# Nanobody variants against a Bacteroidota CBS domain-containing protein

Target: MSNVATIFARKGGFNHLTIEPEQTVLEALQMMADKNVGSIVVQDSTGYLGIFTERNYSRNVILKNRHSHDTKVKDVMTTDLPQLKMLDSLEFCMKTMADCNVQYLPVSDEGKMLGVISIKDLIREQVHQQKDLVKYLQNYIQG

Starting nanobody, numbered sequentially along the chain: EVQLVESGGGVVQPGGSLRLSCVASRIAVSLLITAWYRQTPGNQRDWLATILKDGITTYADSVKGRFTVSRDNAKNTVYLQMNSLRPEDTALYYCRDQLRDYWGQGTLVTVSS

Folding the sequences together gives this model.
Amino acid sequence: MSNVATIFARKGGFNHLTIEPEQTVLEALQMMADKNVGSIVVQDSTGYLGIFTERNYSRNVILKNRHSHDTKVKDVMTTDLPQLKMLDSLEFCMKTMADCNVQYLPVSDEGKMLGVISIKDLIREQVHQQKDLVKYLQNYIQG
Amino acid sequence: EVQLVESGGGVVQPGGSLRLSCVASRIAVSLLITAWYRQTPGNQRDWLATILKDGITTYADSVKGRFTVSRDNAKNTVYLQMNSLRPEDTALYYCRDQLRDYWGQGTLVTVSS
């Protein structure tokens, strides 16, 4: 069964897109656009601080009449998400995102931030599981 | 793979100026989001400034008004102009490709009389 470790392996490693807490929302949005992702990890030399997302932009910046060029990510980021572990199952990850009504969750190990998993990552992995099962059954029937 | 090389560090008196260079190779600087950091003896790297692909610059409050980031596409170089230097600006200065997380090896700036 798939877990967080297998999802990262299929992605080609961990997500390392990070931004400093004192940098602006504009910088975060530009980096997210350049990497075609919906979230960015906020961290400094002390470690992980939170996640800034497109939802944070819409709800905490635009709707609050703030501006991306002078709003610091630390002032609008999400800090209160559960952290996934490397051995957490695909099913647990999906349930956690649904229960928390979020599309991204951080992954950590022993207090060290490893990356972020998105709902798209989970869906892609579930599709791969279904394809692998079909291929296994086809080979079993023919052999 | 991106390579970044800092230069221009040295010893300068308080109130003086220095210009640091970050020369990129294997990618045009116009395609980078380049950030400057410094590391003091306390082992904490502090973010100073970032220049976006379109040339917009952002500065940490601690250096705003004294430090300026600029870019020369023809020389494939990002600069950090440091004015009104103070002893607390003494540090190892790094440039970083913030999208790909590549760092240079740093250049030392010492501000002392």

All structures and binding changes here are computed predictions, not measurements.

## 1. I33H + K53N + R96Q + L99R

Problem: Which way does predicted affinity move from the parent, the best design so far?

Solution: Sharply downward, with no reliable pose. In the parent, I33 (CDR1) and L99 (CDR3) pack against target M31, K53 (CDR2) forms a salt bridge with target D34, and R96 (CDR3) hydrogen-bonds to target T18. Polar replacements may suit the greasy methionine poorly, and asparagine cannot supply the bridge's charge.

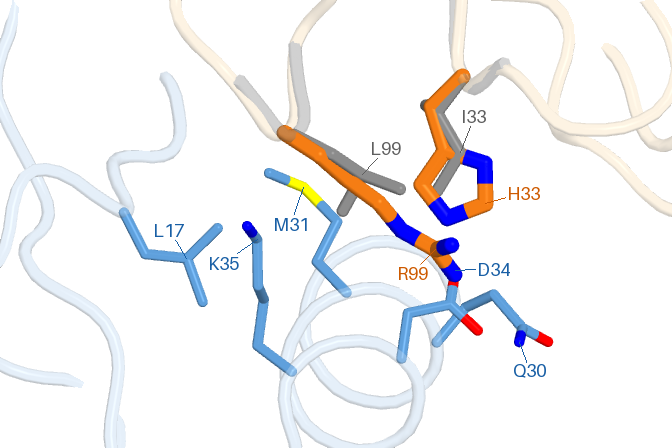
L99R + I33H on the parent's pose near target M31 and D34, with old side chains gray, new ones orange and target residues blue. Only one of the repeated predictions is pictured each time, with dashes for its possible hydrogen bonds; the description keeps to bonds found in a majority of the models.

## 2. I33R + K53R

Problem: How is this variant predicted to bind compared with the parent?

Solution: Far more weakly, without a dependable pose. Arginine keeps the positive charge facing target D34, so burying another charge against target M31 is the likelier culprit.

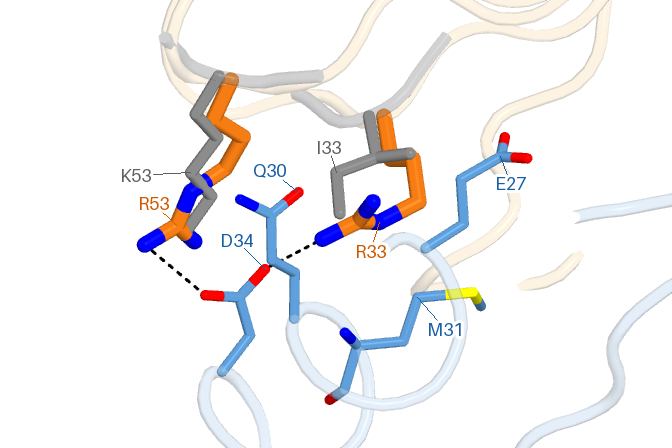
I33R + K53R near target M31 and D34.

## 3. L52Y + R96V

Problem: Rate this pair as positive, negative or null for predicted affinity.

Solution: Strongly negative, most likely, and the pose is uncertain. Tyrosine may crowd target E27, where L52 (CDR2) rests, and valine cannot make R96's hydrogen bond to target T18.

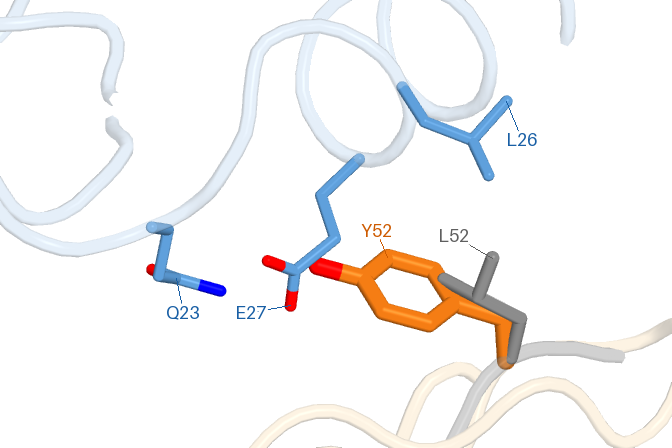
L52Y on the parent's pose, near target L26 and E27.

## 4. I33L + L52V + K53L + T58V

Problem: Before ordering, are these replacements expected to hurt binding?

Solution: Yes, badly; no convincing pose emerges. Leucine cannot form the salt bridge to target D34, while the other replacements reshape packing against target M31 and E27.

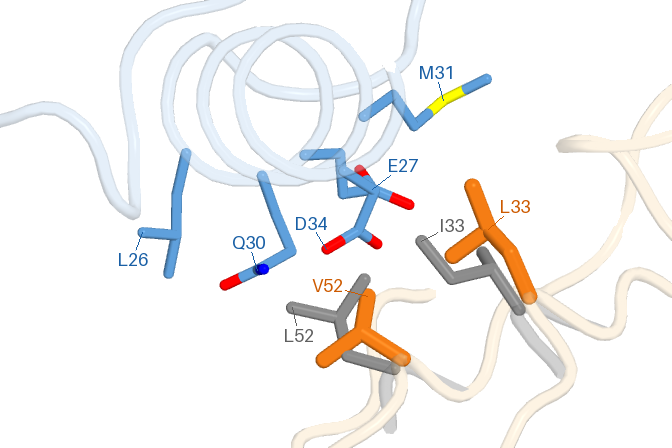
I33L + L52V on the parent's pose, near target E27 and M31.

## 5. K53S + T58D + Q98H + L99Y

Problem: Would skipping this variant mean missing a better predicted binder?

Solution: No, modelled binding declines steeply and the pose is unresolved. Serine gives up the charge facing target D34, and aspartate at 58 (CDR2) may repel target E27. Both CDR3 residues touching target M31 also change.

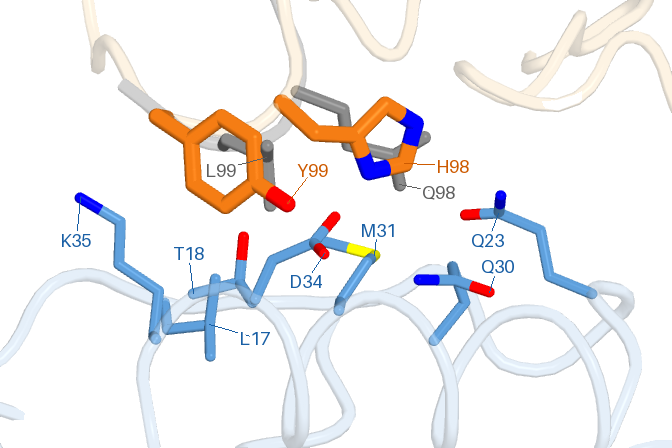
Q98H + L99Y on the parent's pose, near target Q23, M31 and D34.

## 6. T50V + K53Y

Problem: Is this variant expected to bind better or worse than the parent?

Solution: Much worse, with no trustworthy pose. Valine resembles T50 (CDR2) in shape but lacks the hydroxyl for bonding to target Q23, and tyrosine offers target D34 no countercharge.

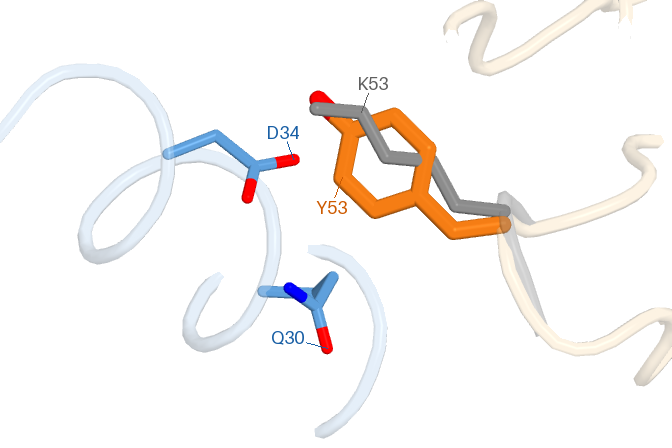
K53Y on the parent's pose, near target Q30 and D34.

## 7. Q98W + L99T

Problem: In which direction does predicted affinity move?

Solution: Far downward, and the placement is unclear. Q98 hydrogen-bonds to target Q23 while touching target M31. Tryptophan may be too bulky there, and threonine too short to reproduce L99's packing.

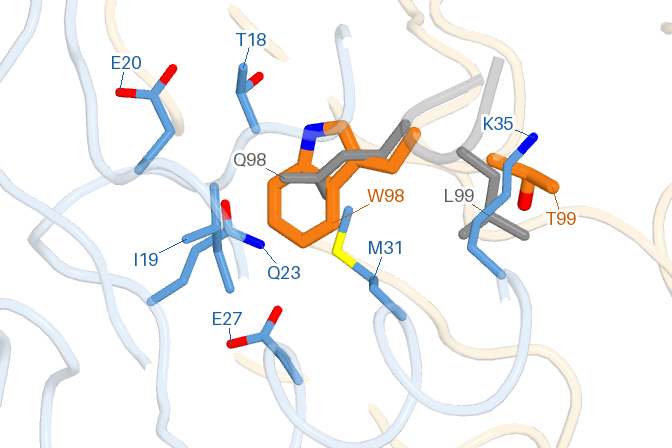
Q98W + L99T on the parent's pose, near target Q23 and M31.

## 8. I33F + L52G + R96Y + L99I

Problem: How does modelled binding compare with the parent's?

Solution: It is about the same, but in a different pose. F33 packs against target A5, M86 and L87, Y96 against target F8, and I99 against target M86, D109, E110 and K112. G52 makes no lasting contact. The tie says little about the original site, and the parent stays.

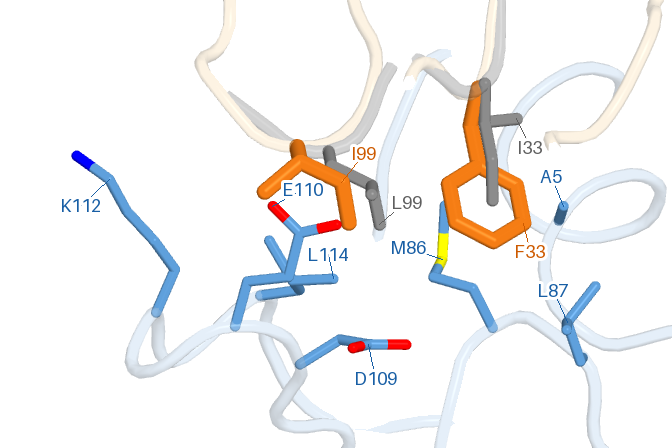
L99I + I33F near target A5, M86 and L87, with the parent laid onto the new pose.

## 9. I56T + T58S + Q98L + D101N

Problem: Is this set positive, negative or null for predicted affinity?

Solution: Negative, most likely, with no settled pose. I56 (CDR2) and D101 (CDR3) have no consistent target contacts to lose, and serine keeps T58's hydroxyl. Suspicion falls on leucine, which cannot make Q98's hydrogen bond to target Q23.

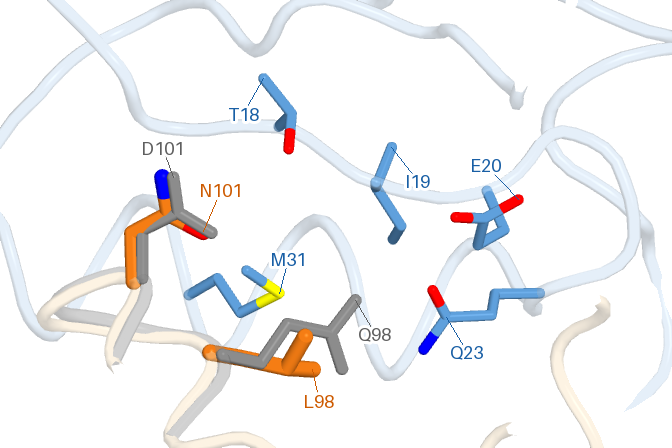
Q98L + D101N on the parent's pose, near target T18, Q23 and M31.

## 10. R96Y + L99K

Problem: Is this pair expected to harm binding?

Solution: Yes, severely, leaving the pose in doubt. Arginine's hydrogen bond to target T18 is given up, and lysine brings charge where leucine covers target M31, close to the positive target K35.

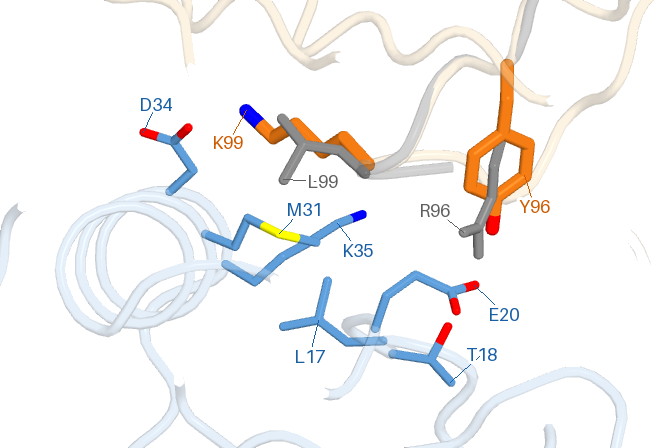
L99K + R96Y on the parent's pose, near target T18, M31 and K35.

## 11. T58S + R96F + Q98N + L99K

Problem: Would dropping this variant forfeit a better predicted binder?

Solution: No, computed binding falls heavily, without a credible pose. Phenylalanine cannot hydrogen-bond to target T18, the shorter asparagine may not reach target Q23, and lysine again replaces hydrophobic packing on target M31.

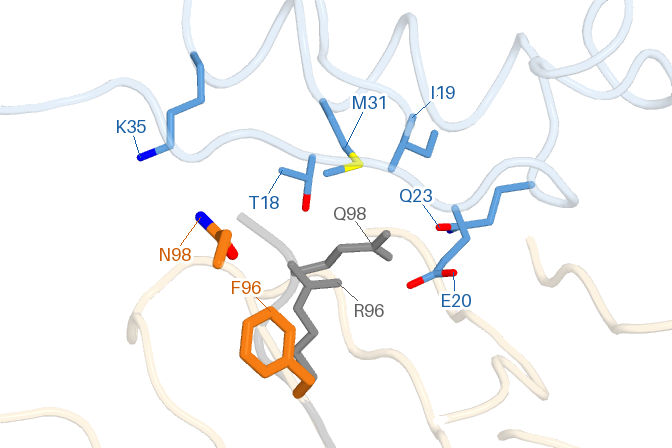
Q98N + R96F on the parent's pose, near target T18, Q23 and M31.

## 12. T50N + Q98I

Problem: Does this variant bind better or worse in the prediction?

Solution: Worse, and the pose changes. N50 hydrogen-bonds to target T6, and I98 packs against target A9. Both original residues bond to target Q23, so replacing them may release an anchor.

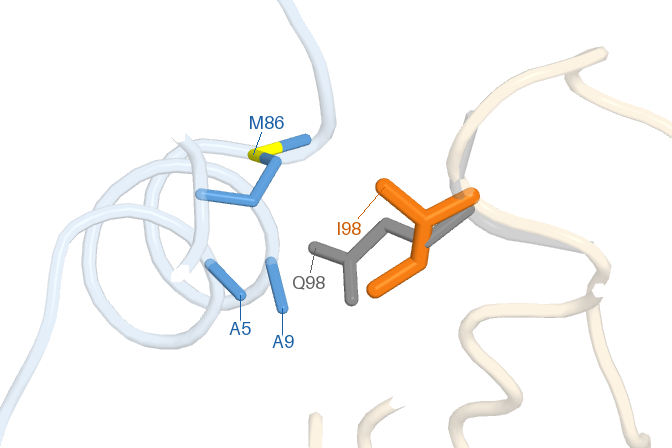
Q98I near target A5 and A9, with the parent laid onto the new pose.

## 13. I56V + D101N

Problem: Which way does predicted affinity go?

Solution: Upward, and this variant becomes the parent. Neither old residue has a stable target contact; V56 only grazes target L26, and N101 still has none. The contacts do not explain the gain, though removing a negative charge might suit this acidic site.

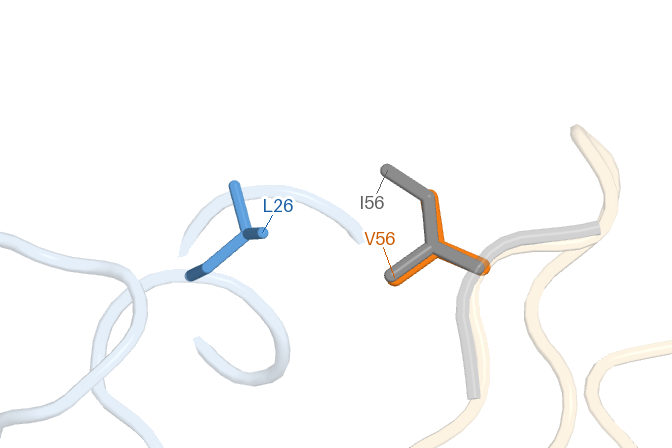
I56V near target L26.

## 14. I33V + L52Q + T58S + R96K

Problem: How is this variant predicted to bind relative to the parent?

Solution: More tightly, so all four replacements carry forward. Q52 keeps leucine's packing on target E27 and Q30 and adds a hydrogen bond to E27. S58 retains the parent's hydrogen bond to that glutamate, and V33 still packs on target M31. K96 only brushes target T18, so arginine's bond there appears dispensable. Binder D54 gains a hydrogen bond to target Q30. The added polar contacts may explain the gain, but no replacement is isolated.

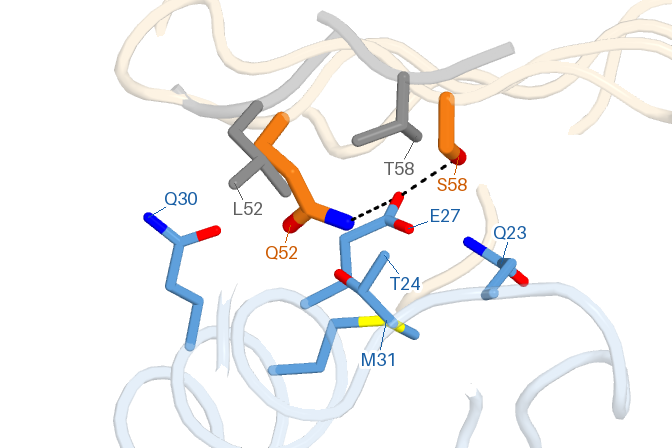
L52Q + T58S near target E27 and Q30.

## 15. Q52H + N101H

Problem: Rate this pair as positive, negative or null for predicted affinity.

Solution: Strongly negative, most likely, with no reliable pose. In this parent, Q52 bonds to target E27, and N101 now bonds to target N15 and the backbone of target H16. Histidine's rigid ring may not reproduce the geometry of these amides.

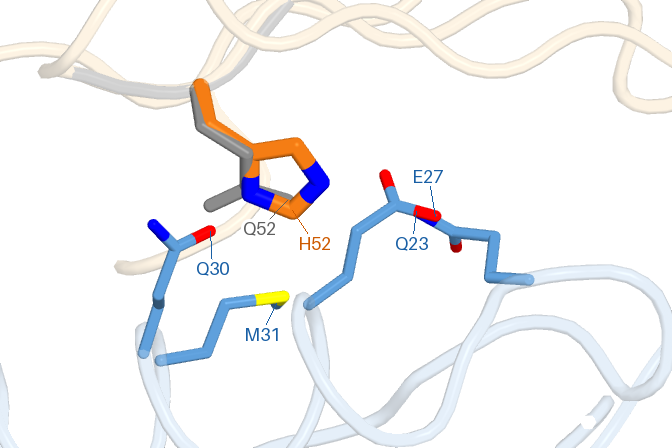
Q52H on the parent's pose, near target E27 and Q30.

## 16. T50S + V56I + L99A + R100P

Problem: Before ordering, is this set expected to hurt binding?

Solution: Yes, greatly, and the pose is uncertain. Alanine is too small to match L99's packing on target M31, D34 and K35. R100 has no persistent target contact, but proline could distort CDR3. Serine keeps a hydroxyl for target Q23, and V56 only skims target Q30, so those replacements look milder.

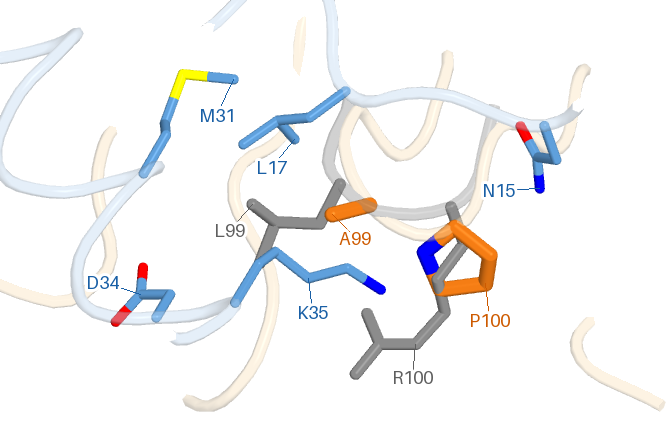
L99A + R100P on the parent's pose, near target M31, D34 and K35.

## What this target wants

The best design is variant 14, carrying I33V + L52Q + I56V + T58S + R96K + D101N. It is predicted to bind far better than the starting nanobody, with a moderately confident interface.

Final sequence: EVQLVESGGGVVQPGGSLRLSCVASRIAVSLLVTAWYRQTPGNQRDWLATIQKDGVTSYADSVKGRFTVSRDNAKNTVYLQMNSLRPEDTALYYCKDQLRNYWGQGTLVTVSS

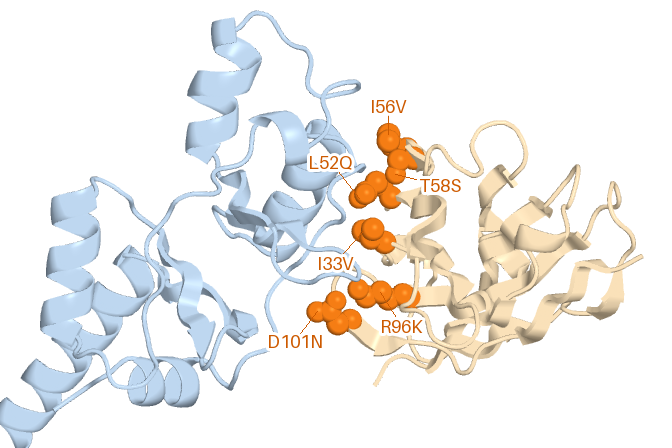
The final complex, with the target pale blue, the binder pale orange and side chains differing from the start as orange spheres.

The predictions favor aliphatic side chains against target M31, as in binder V33 and L99, surrounded by polar partners. Binder T50 and Q98 hydrogen-bond to target Q23, Q52 and S58 to target E27, D54 to target Q30, and N101 to target N15 and H16. Binder K53 supplies the positive charge for target D34.

The framework, never varied, also takes part. Aromatic Y37 and W47 pack on target E20, Q44 touches target S45, and D61 forms a salt bridge with target K72, despite lying near the like-charged target E22.

The predictions discourage charge at binder positions 33 and 99, shrinking L99, neutralizing K53, and replacing T50 or Q98. Every variant combines replacements, so these preferences remain inferences.